# Designing a minibinder against a Tatumella lipoprotein

The target is a putative type VI secretion system (T6SS) immunity periplasmic lipoprotein from Tatumella, and the sequence used may cover just one domain.

Target sequence: MIKHTLLCVPVLLTGCCGPGDRLPEIRYAQVNLSGKLPCITYAVSQGDHISAVQIASESSEGRAFFRFFTEDPPFPKKGQCLPLFEYPFKSAMSYSVYYSIYNINNPETFEVKARFTLSDQK

The binder is a 63-residue minibinder with three helices.

Starting design: GEEEVEKLFKALWPYFMRSPKLRKLFIILYKLYENNPNYITIKIVKKILKYYYKKFKAEEEKQ

Here is the predicted structure of the unmutated complex.
């Protein structure tokens, strides 16, 4: 088992992109906290789709939530709250959410980032 | 440990998600780590992630 893992890893390294790639573009989302769950929105363009999602508490050393879409990715609609995948948000905690956006008509990719703090319950 | 590997995955996310090839590599490494949380696998995954962290930071400084 461990020997299999070691053999596969070197092969994967040889297929990586070379130097000179630009820093990833980050676009900051709008976050509305008036409802029960955070509503994260951004300026959706036609053909945008979500290729991957990361959700993490900023104060936690625990695992980040990662979700990947290799088939049938979500296509967000303008004005629609982005999916949260039933992530168990807790009150009085700060979070970062990244959505990796690809577009079917544009080779440039970008990250949509939301950062917010949930208030205490009254 | 696992904490360092998790921090590396979080930090490397935007760099890996930029292209389909890098995204595939990120998925493979994360699933390897998630499915095989033993000392040797974590050590190997951490070493690979540290290599990419240094590589991307060096490329960032050239631009």
């Amino acid at each position: 088992m461990i020997k299999h893992t070691l053999l596969c890893v070197p092969v994967l390294l040889t297929g990586c992109c070379g130097p000179g790639d630009r820093l990833p573009e980050i676009r900051y989302a709008q976050v509305n906290l008036s409802g029960k769950l955070p509503c994260i929105t951004y300026a959706v363009s036609q053909g945008d789709h979500i290729s991957a999602v990361q959700i993490a508490s900023e104060s936690s050393e625990g695992r980040a939530f990662f979700r990947f879409f290799t088939e049938d990715p979500p296509f967000p609609k303008k004005g629609q709250c982005l999916p949260l995948f039933e992530y168990p948000f807790k009150s009085a905690m700060s979070y970062s959410v990244y959505y990796s956006i690809y577009n079917i008509n544009n080779p440039e990719t970008f990250e949509v980032k939301a950062r917010f703090t949930l208030s205490d319950q009254k | 440990g696992e904490e360092e590997v998790e921090k590396l995955f979080k930090a490397l996310w935007p760099y890996f998600m930029r292209s389909p090839k890098l995204r595939k590599l990120f998925i493979i490494l994360y699933k390897l780590y998630e499915n095989n949380p033993n000392y040797i696998t974590i050590k190997i995954v951490k070493k690979i992630l540290k290599y990419y962290y240094k590589k991307f930071k060096a490329e960032e400084e050239k631009q």

The site centres on target strands bearing Ala52, Val53, Gln54, Phe66, Phe68, Tyr98, Ser100 and Tyr102, bordered by loops around Arg22 and Arg63. The structures and all effects on binding are computed predictions, not measurements. Each trial makes a mutation in the template, meaning the best design so far, and is compared with it.

## Trial 1: L22M

L22M, in binder helix 2, leaves predicted binding essentially unchanged. Leu22 only grazes target Cys17, while the longer methionine rests against it. Contacts from binder Arg18 to target Arg22 and binder Tyr52 to target Cys16 disappear, perhaps offsetting that gain. The starting design remains the template.

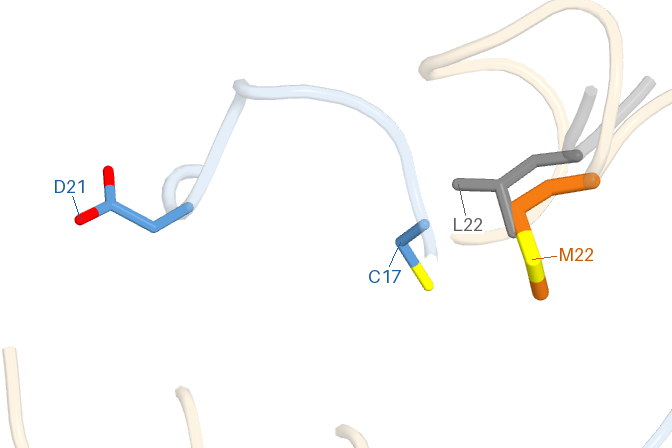
L22M beside target Cys17 and Asp21, with the old side chain gray, the new one orange and target residues blue. In every panel, a dashed line is a polar contact in that particular model; the description keeps to bonds found in a majority of the models.

## Trial 2: W13F

With W13F, in helix 1, the modelled interaction gets much stronger. Trp13 lies against target Ala52, Val53, Gln54, Phe66, Phe68 and Tyr98 and hydrogen-bonds to Glu111. Phenylalanine gives up Phe68 and the hydrogen bond but keeps the rest. Among other shifts, binder Lys10 gains a backbone hydrogen bond to target Gln54, and binder Pro14 meets target Tyr98.

The smaller ring may let the helix settle better onto the strands, which would mean that fit matters more here than the polar bond. W13F enters the template.

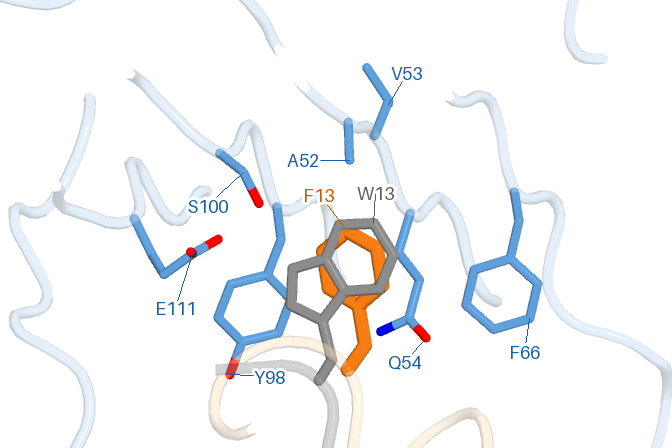
W13F among target Ala52, Val53, Gln54, Phe66, Tyr98, Ser100 and Glu111.

## Trial 3: P14E

The P14E variant is predicted to bind far worse and is dropped. Pro14, in helix 1, sits against target Pro24 and Tyr98, whereas glutamate touches Ile26 instead. Binder Lys10 and Arg18 lose their backbone hydrogen bonds to target Gln54 and Thr109, and binder Tyr15 leaves target Pro24. A flexible, charged side chain is probably a poor substitute for a compact nonpolar ring here.

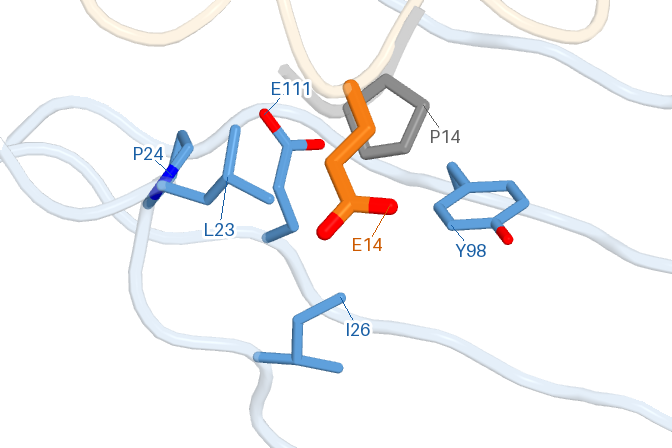
P14E with target Leu23, Pro24, Ile26, Tyr98 and Glu111.

## Trial 4: E59D

E59D, in helix 3, makes no real difference to predicted binding. Glu59 lies near target Asp21, another negative charge. The shorter aspartate instead touches target Gly20 and hydrogen-bonds to its backbone. This looks like better chemistry but brings no computed advantage, so the template keeps Glu59.

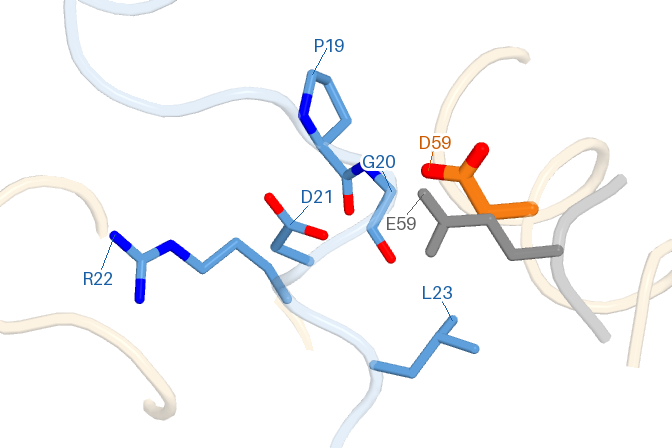
E59D beside the target stretch from Pro19 to Leu23.

## Trial 5: P20E

Predicted binding holds steady with P20E. At the start of binder helix 2, proline and glutamate alike only brush target Tyr102, so there seems to be little to lose. Pro20 stays.

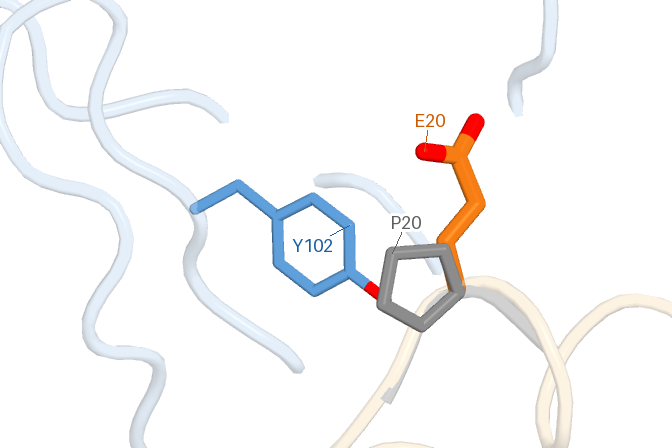
P20E near target Tyr102.

## Trial 6: M17L

M17L, in helix 1, underperforms badly in silico. Both side chains contact target Ser100, and binder Lys10 and Arg23 even gain hydrogen bonds to the target backbone, so the contacts do not explain the loss. Possibly the slender, unbranched methionine fits where a forked leucine cannot. Met17 is retained.

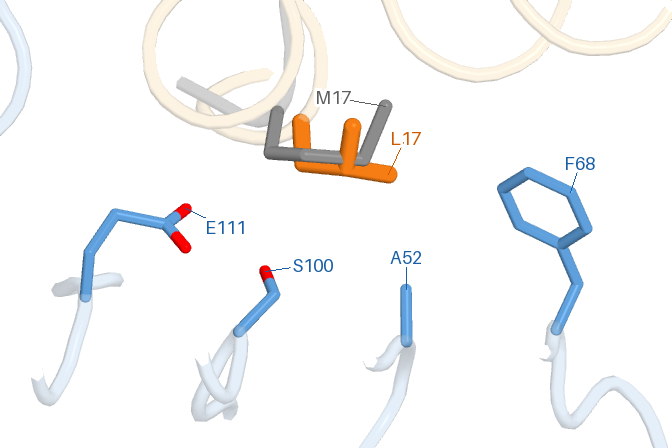
M17L with target Ala52, Phe68, Ser100 and Glu111.

## Trial 7: Y33Q

With Y33Q, in helix 2, the modelled interaction is about as strong as before. Tyr33 skims target Arg63, and glutamine makes no lasting contact with the target. The ring apparently contributes little, and the template is unaltered.

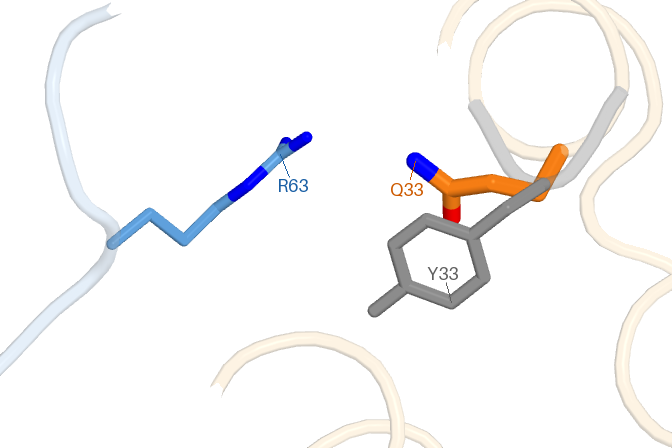
Y33Q near target Arg63.

## Trial 8: L22V

L22V leaves predicted binding where it was. In this template, binder Leu22 has no persistent partner on the target, while valine touches target Gly20. As with methionine, a new contact from this position brings no clear benefit, so leucine stays.

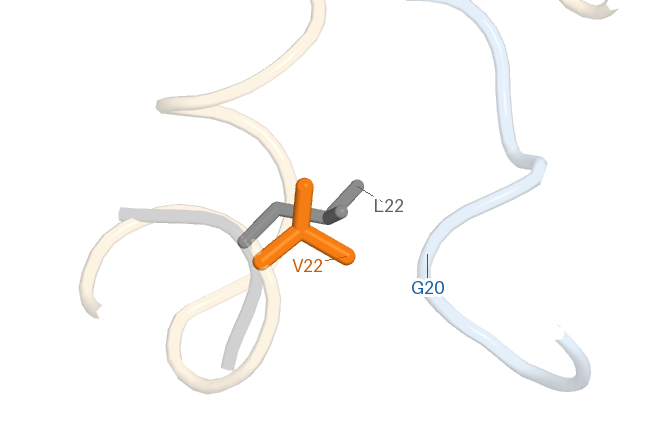
L22V near target Gly20.

## Trial 9: R18H

Predicted binding is improved by R18H, in helix 1. Arg18 touches target Gly20 and makes a backbone hydrogen bond to Thr109. Histidine keeps that bond, trades Gly20 for target Arg22 and Pro24, and hydrogen-bonds to the Arg22 backbone. Next door, binder Met17 gains contacts with target Ala52 and Phe68 and a backbone hydrogen bond to Tyr102, although binder Pro14 leaves target Pro24.

A compact, mostly neutral ring plausibly suits this loop better than a long positive side chain near the target's own arginine. The template now carries W13F+R18H.

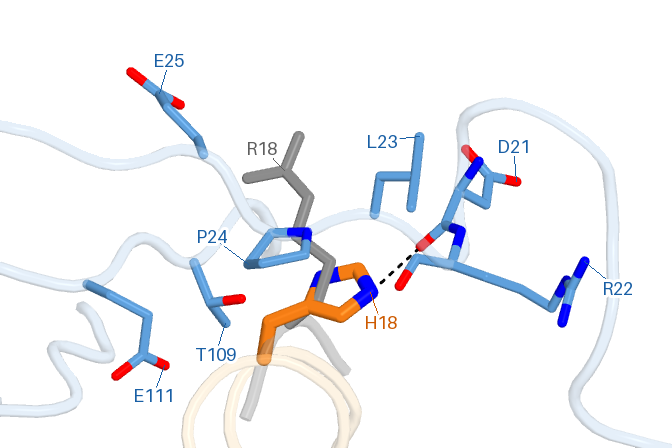
R18H with target Asp21 to Glu25, Thr109 and Glu111.

## Trial 10: F13M

F13M makes the modelled interaction much weaker. Methionine still reaches target Val53, Gln54 and Phe66 but loses Ala52 and Tyr98, and binder Pro20 comes away from target Tyr102. Taken with the tryptophan result, this suggests that the patch needs a flat aromatic ring of moderate size. Phe13 stays.

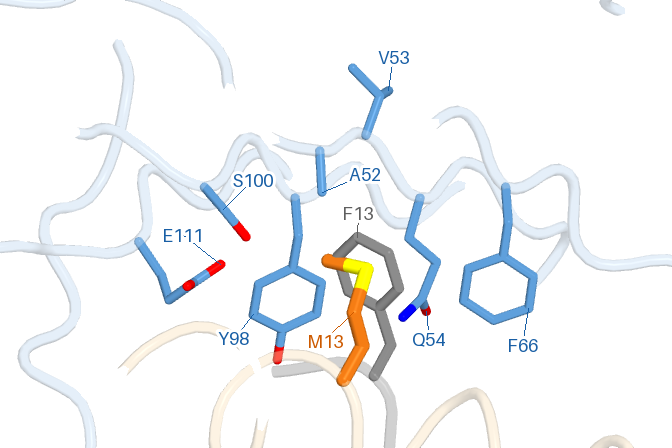
F13M among target Ala52, Val53, Gln54, Phe66, Tyr98, Ser100 and Glu111.

## Trial 11: I27F

Predicted binding is reduced by I27F, in helix 2. Either side chain lies against target Phe68, so the ring finds no new partner, while binder Pro20 loses its contact with target Tyr102. The added bulk may nudge the helix out of place. The template keeps Ile27.

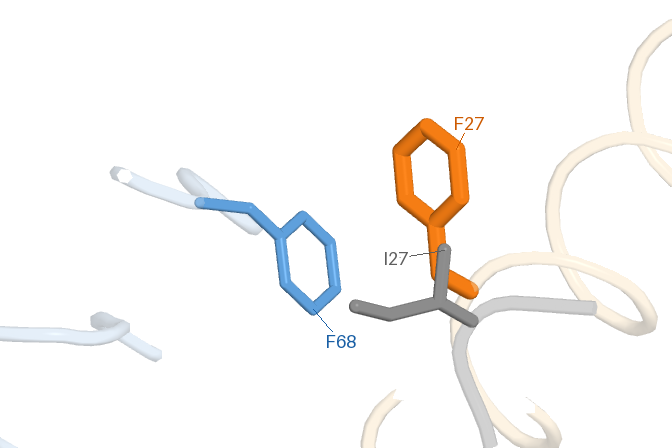
I27F beside target Phe68.

## Trial 12: L32F

The L32F variant performs on a par with the template in silico and is not adopted. Neither side chain at this helix 2 position engages the target consistently, which probably explains the tolerance.

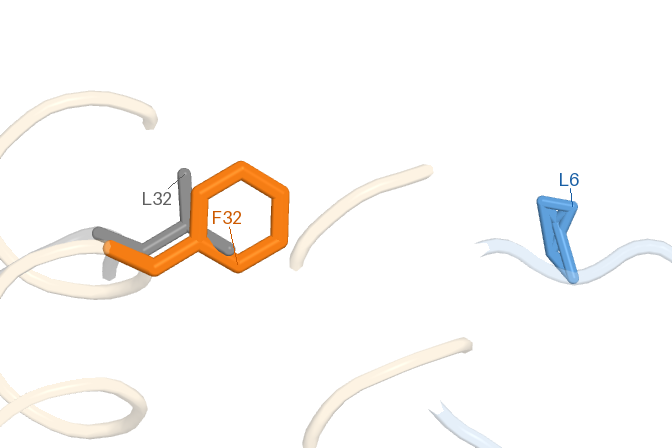
L32F with target Leu6.

## Trial 13: P14W

With P14W, predicted binding is sharply reduced. Binder Pro14 now rests on target Tyr98 and Glu111. Tryptophan keeps both and adds Pro24 and Ile26, but binder Tyr15 loses target Pro24, just as it does with P14E.

A wider footprint need not be a better fit. Both replacements are larger than proline and remove its backbone constraint, so size, helix shape or both may be responsible. Pro14 remains.

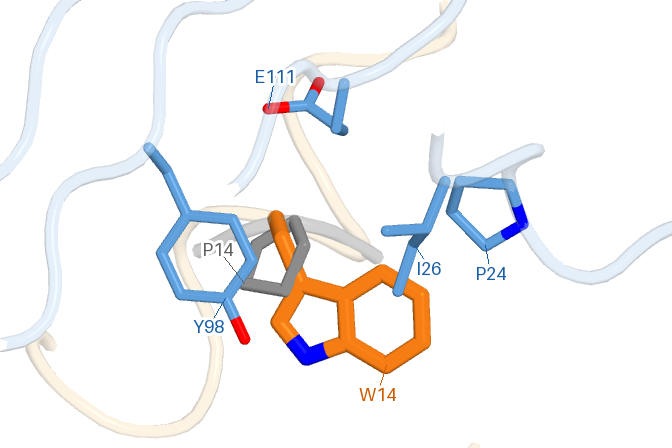
P14W with target Pro24, Ile26, Tyr98 and Glu111.

## Trial 14: E3H

E3H, early in helix 1, has no appreciable effect on predicted binding. Glu3 sits near the similarly charged target Glu61, which histidine only grazes. Any repulsion at this edge seems minor, perhaps because water screens it. Glu3 is kept.

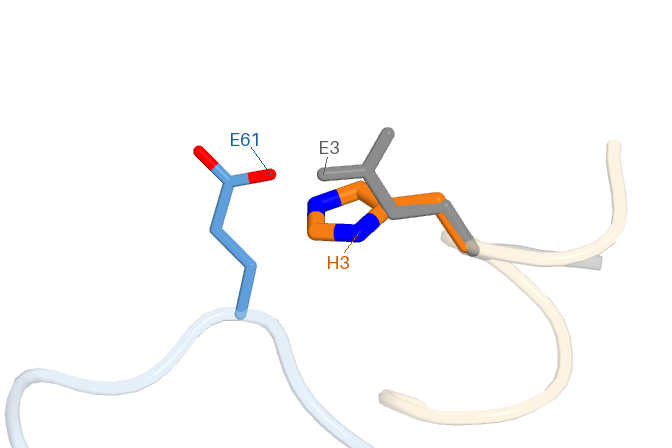
E3H near target Glu61.

## Trial 15: R23K

The R23K variant is predicted to bind about as well as the template. Arg23, in helix 2, hydrogen-bonds to the backbone of target Ser51 and Phe69 and lies against Ser51 and Tyr102. Lysine preserves everything except the Tyr102 contact, so either long, positive donor appears to serve. Arginine stays.

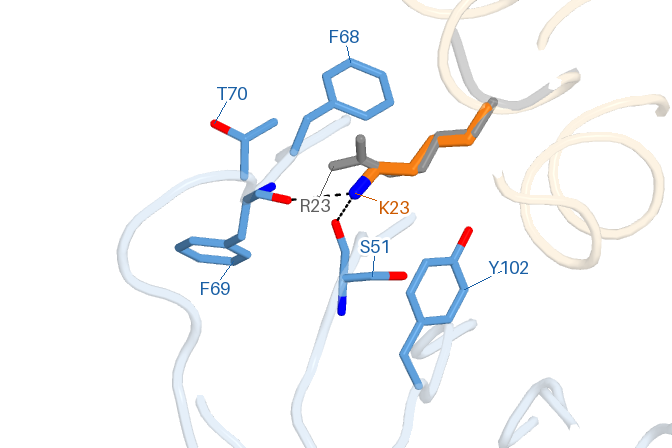
R23K with target Ser51, Phe68, Phe69, Thr70 and Tyr102.

## Trial 16: P20E

Tried on the template containing His18, P20E again leaves predicted binding unchanged and is not kept. Binder Pro20 now sits more fully against target Tyr102, and glutamate makes only glancing contact. That packing therefore seems dispensable, and its loss alone is unlikely to explain the F13M and I27F results.

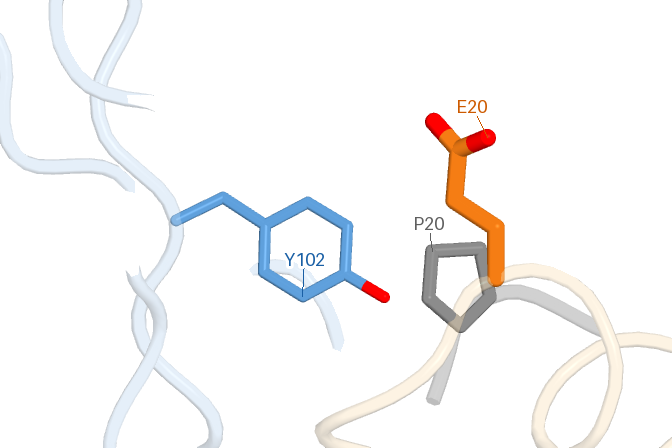
P20E beside target Tyr102.

## Trial 17: Y33F

Y33F neither strengthens nor weakens the modelled interaction noticeably. Both rings just skim target Arg63. Elsewhere, binder Glu2 gains a salt bridge to target Arg63, and binder Lys55 and Phe56 reach target Asp21, to no net benefit. The hydroxyl appears unimportant, and the template keeps Tyr33.

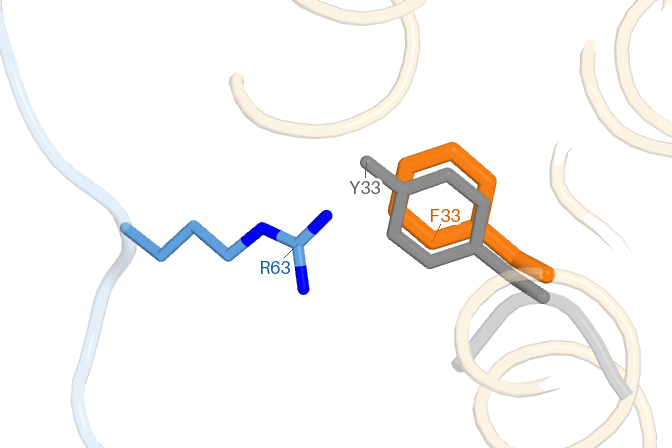
Y33F near target Arg63.

## The resulting design

The best design overall is W13F+R18H. It is predicted to bind far better than the starting design, and its interface is modelled with confidence.

Final sequence: GEEEVEKLFKALFPYFMHSPKLRKLFIILYKLYENNPNYITIKIVKKILKYYYKKFKAEEEKQ

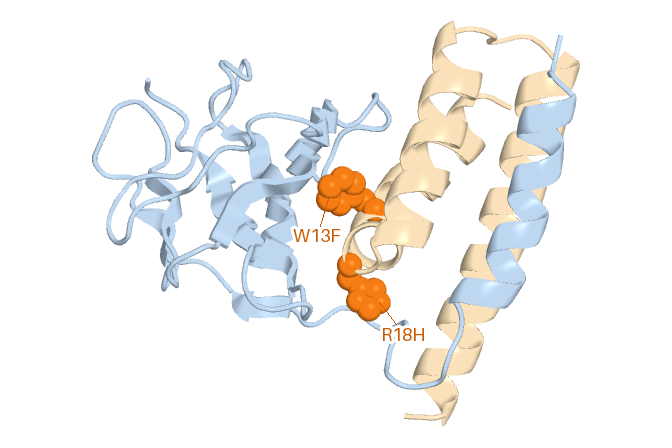
The final complex, with the target pale blue, the binder pale orange and the side chains that differ from the start as orange spheres.

## What this target wants from a binder

The predictions favor a closely fitted helix 1. Binder position 13 does best with phenylalanine, spanning target Ala52, Val53, Gln54, Phe66 and Tyr98. They also favor proline at 14 against target Tyr98, methionine at 17 against target Ala52, Phe68 and Ser100, and histidine at 18 against target Arg22 and Pro24.

In helix 2, position 27 prefers isoleucine to phenylalanine beside target Phe68, and position 23 accepts arginine or lysine for bonding to the target backbone. Binder Phe9, Phe26 and Tyr30 surround target Phe66, and binder Glu6 forms a salt bridge with target Arg63, though no trial tests these residues.

Binder positions 3, 20, 22, 32, 33 and 59 tolerate the mutations tried but offer no predicted gain. The models argue against tryptophan or methionine at 13, glutamate or tryptophan at 14, leucine at 17 and extra bulk at 27. At the centre of this site, they appear to reward side-chain shape more than added size or extra contacts.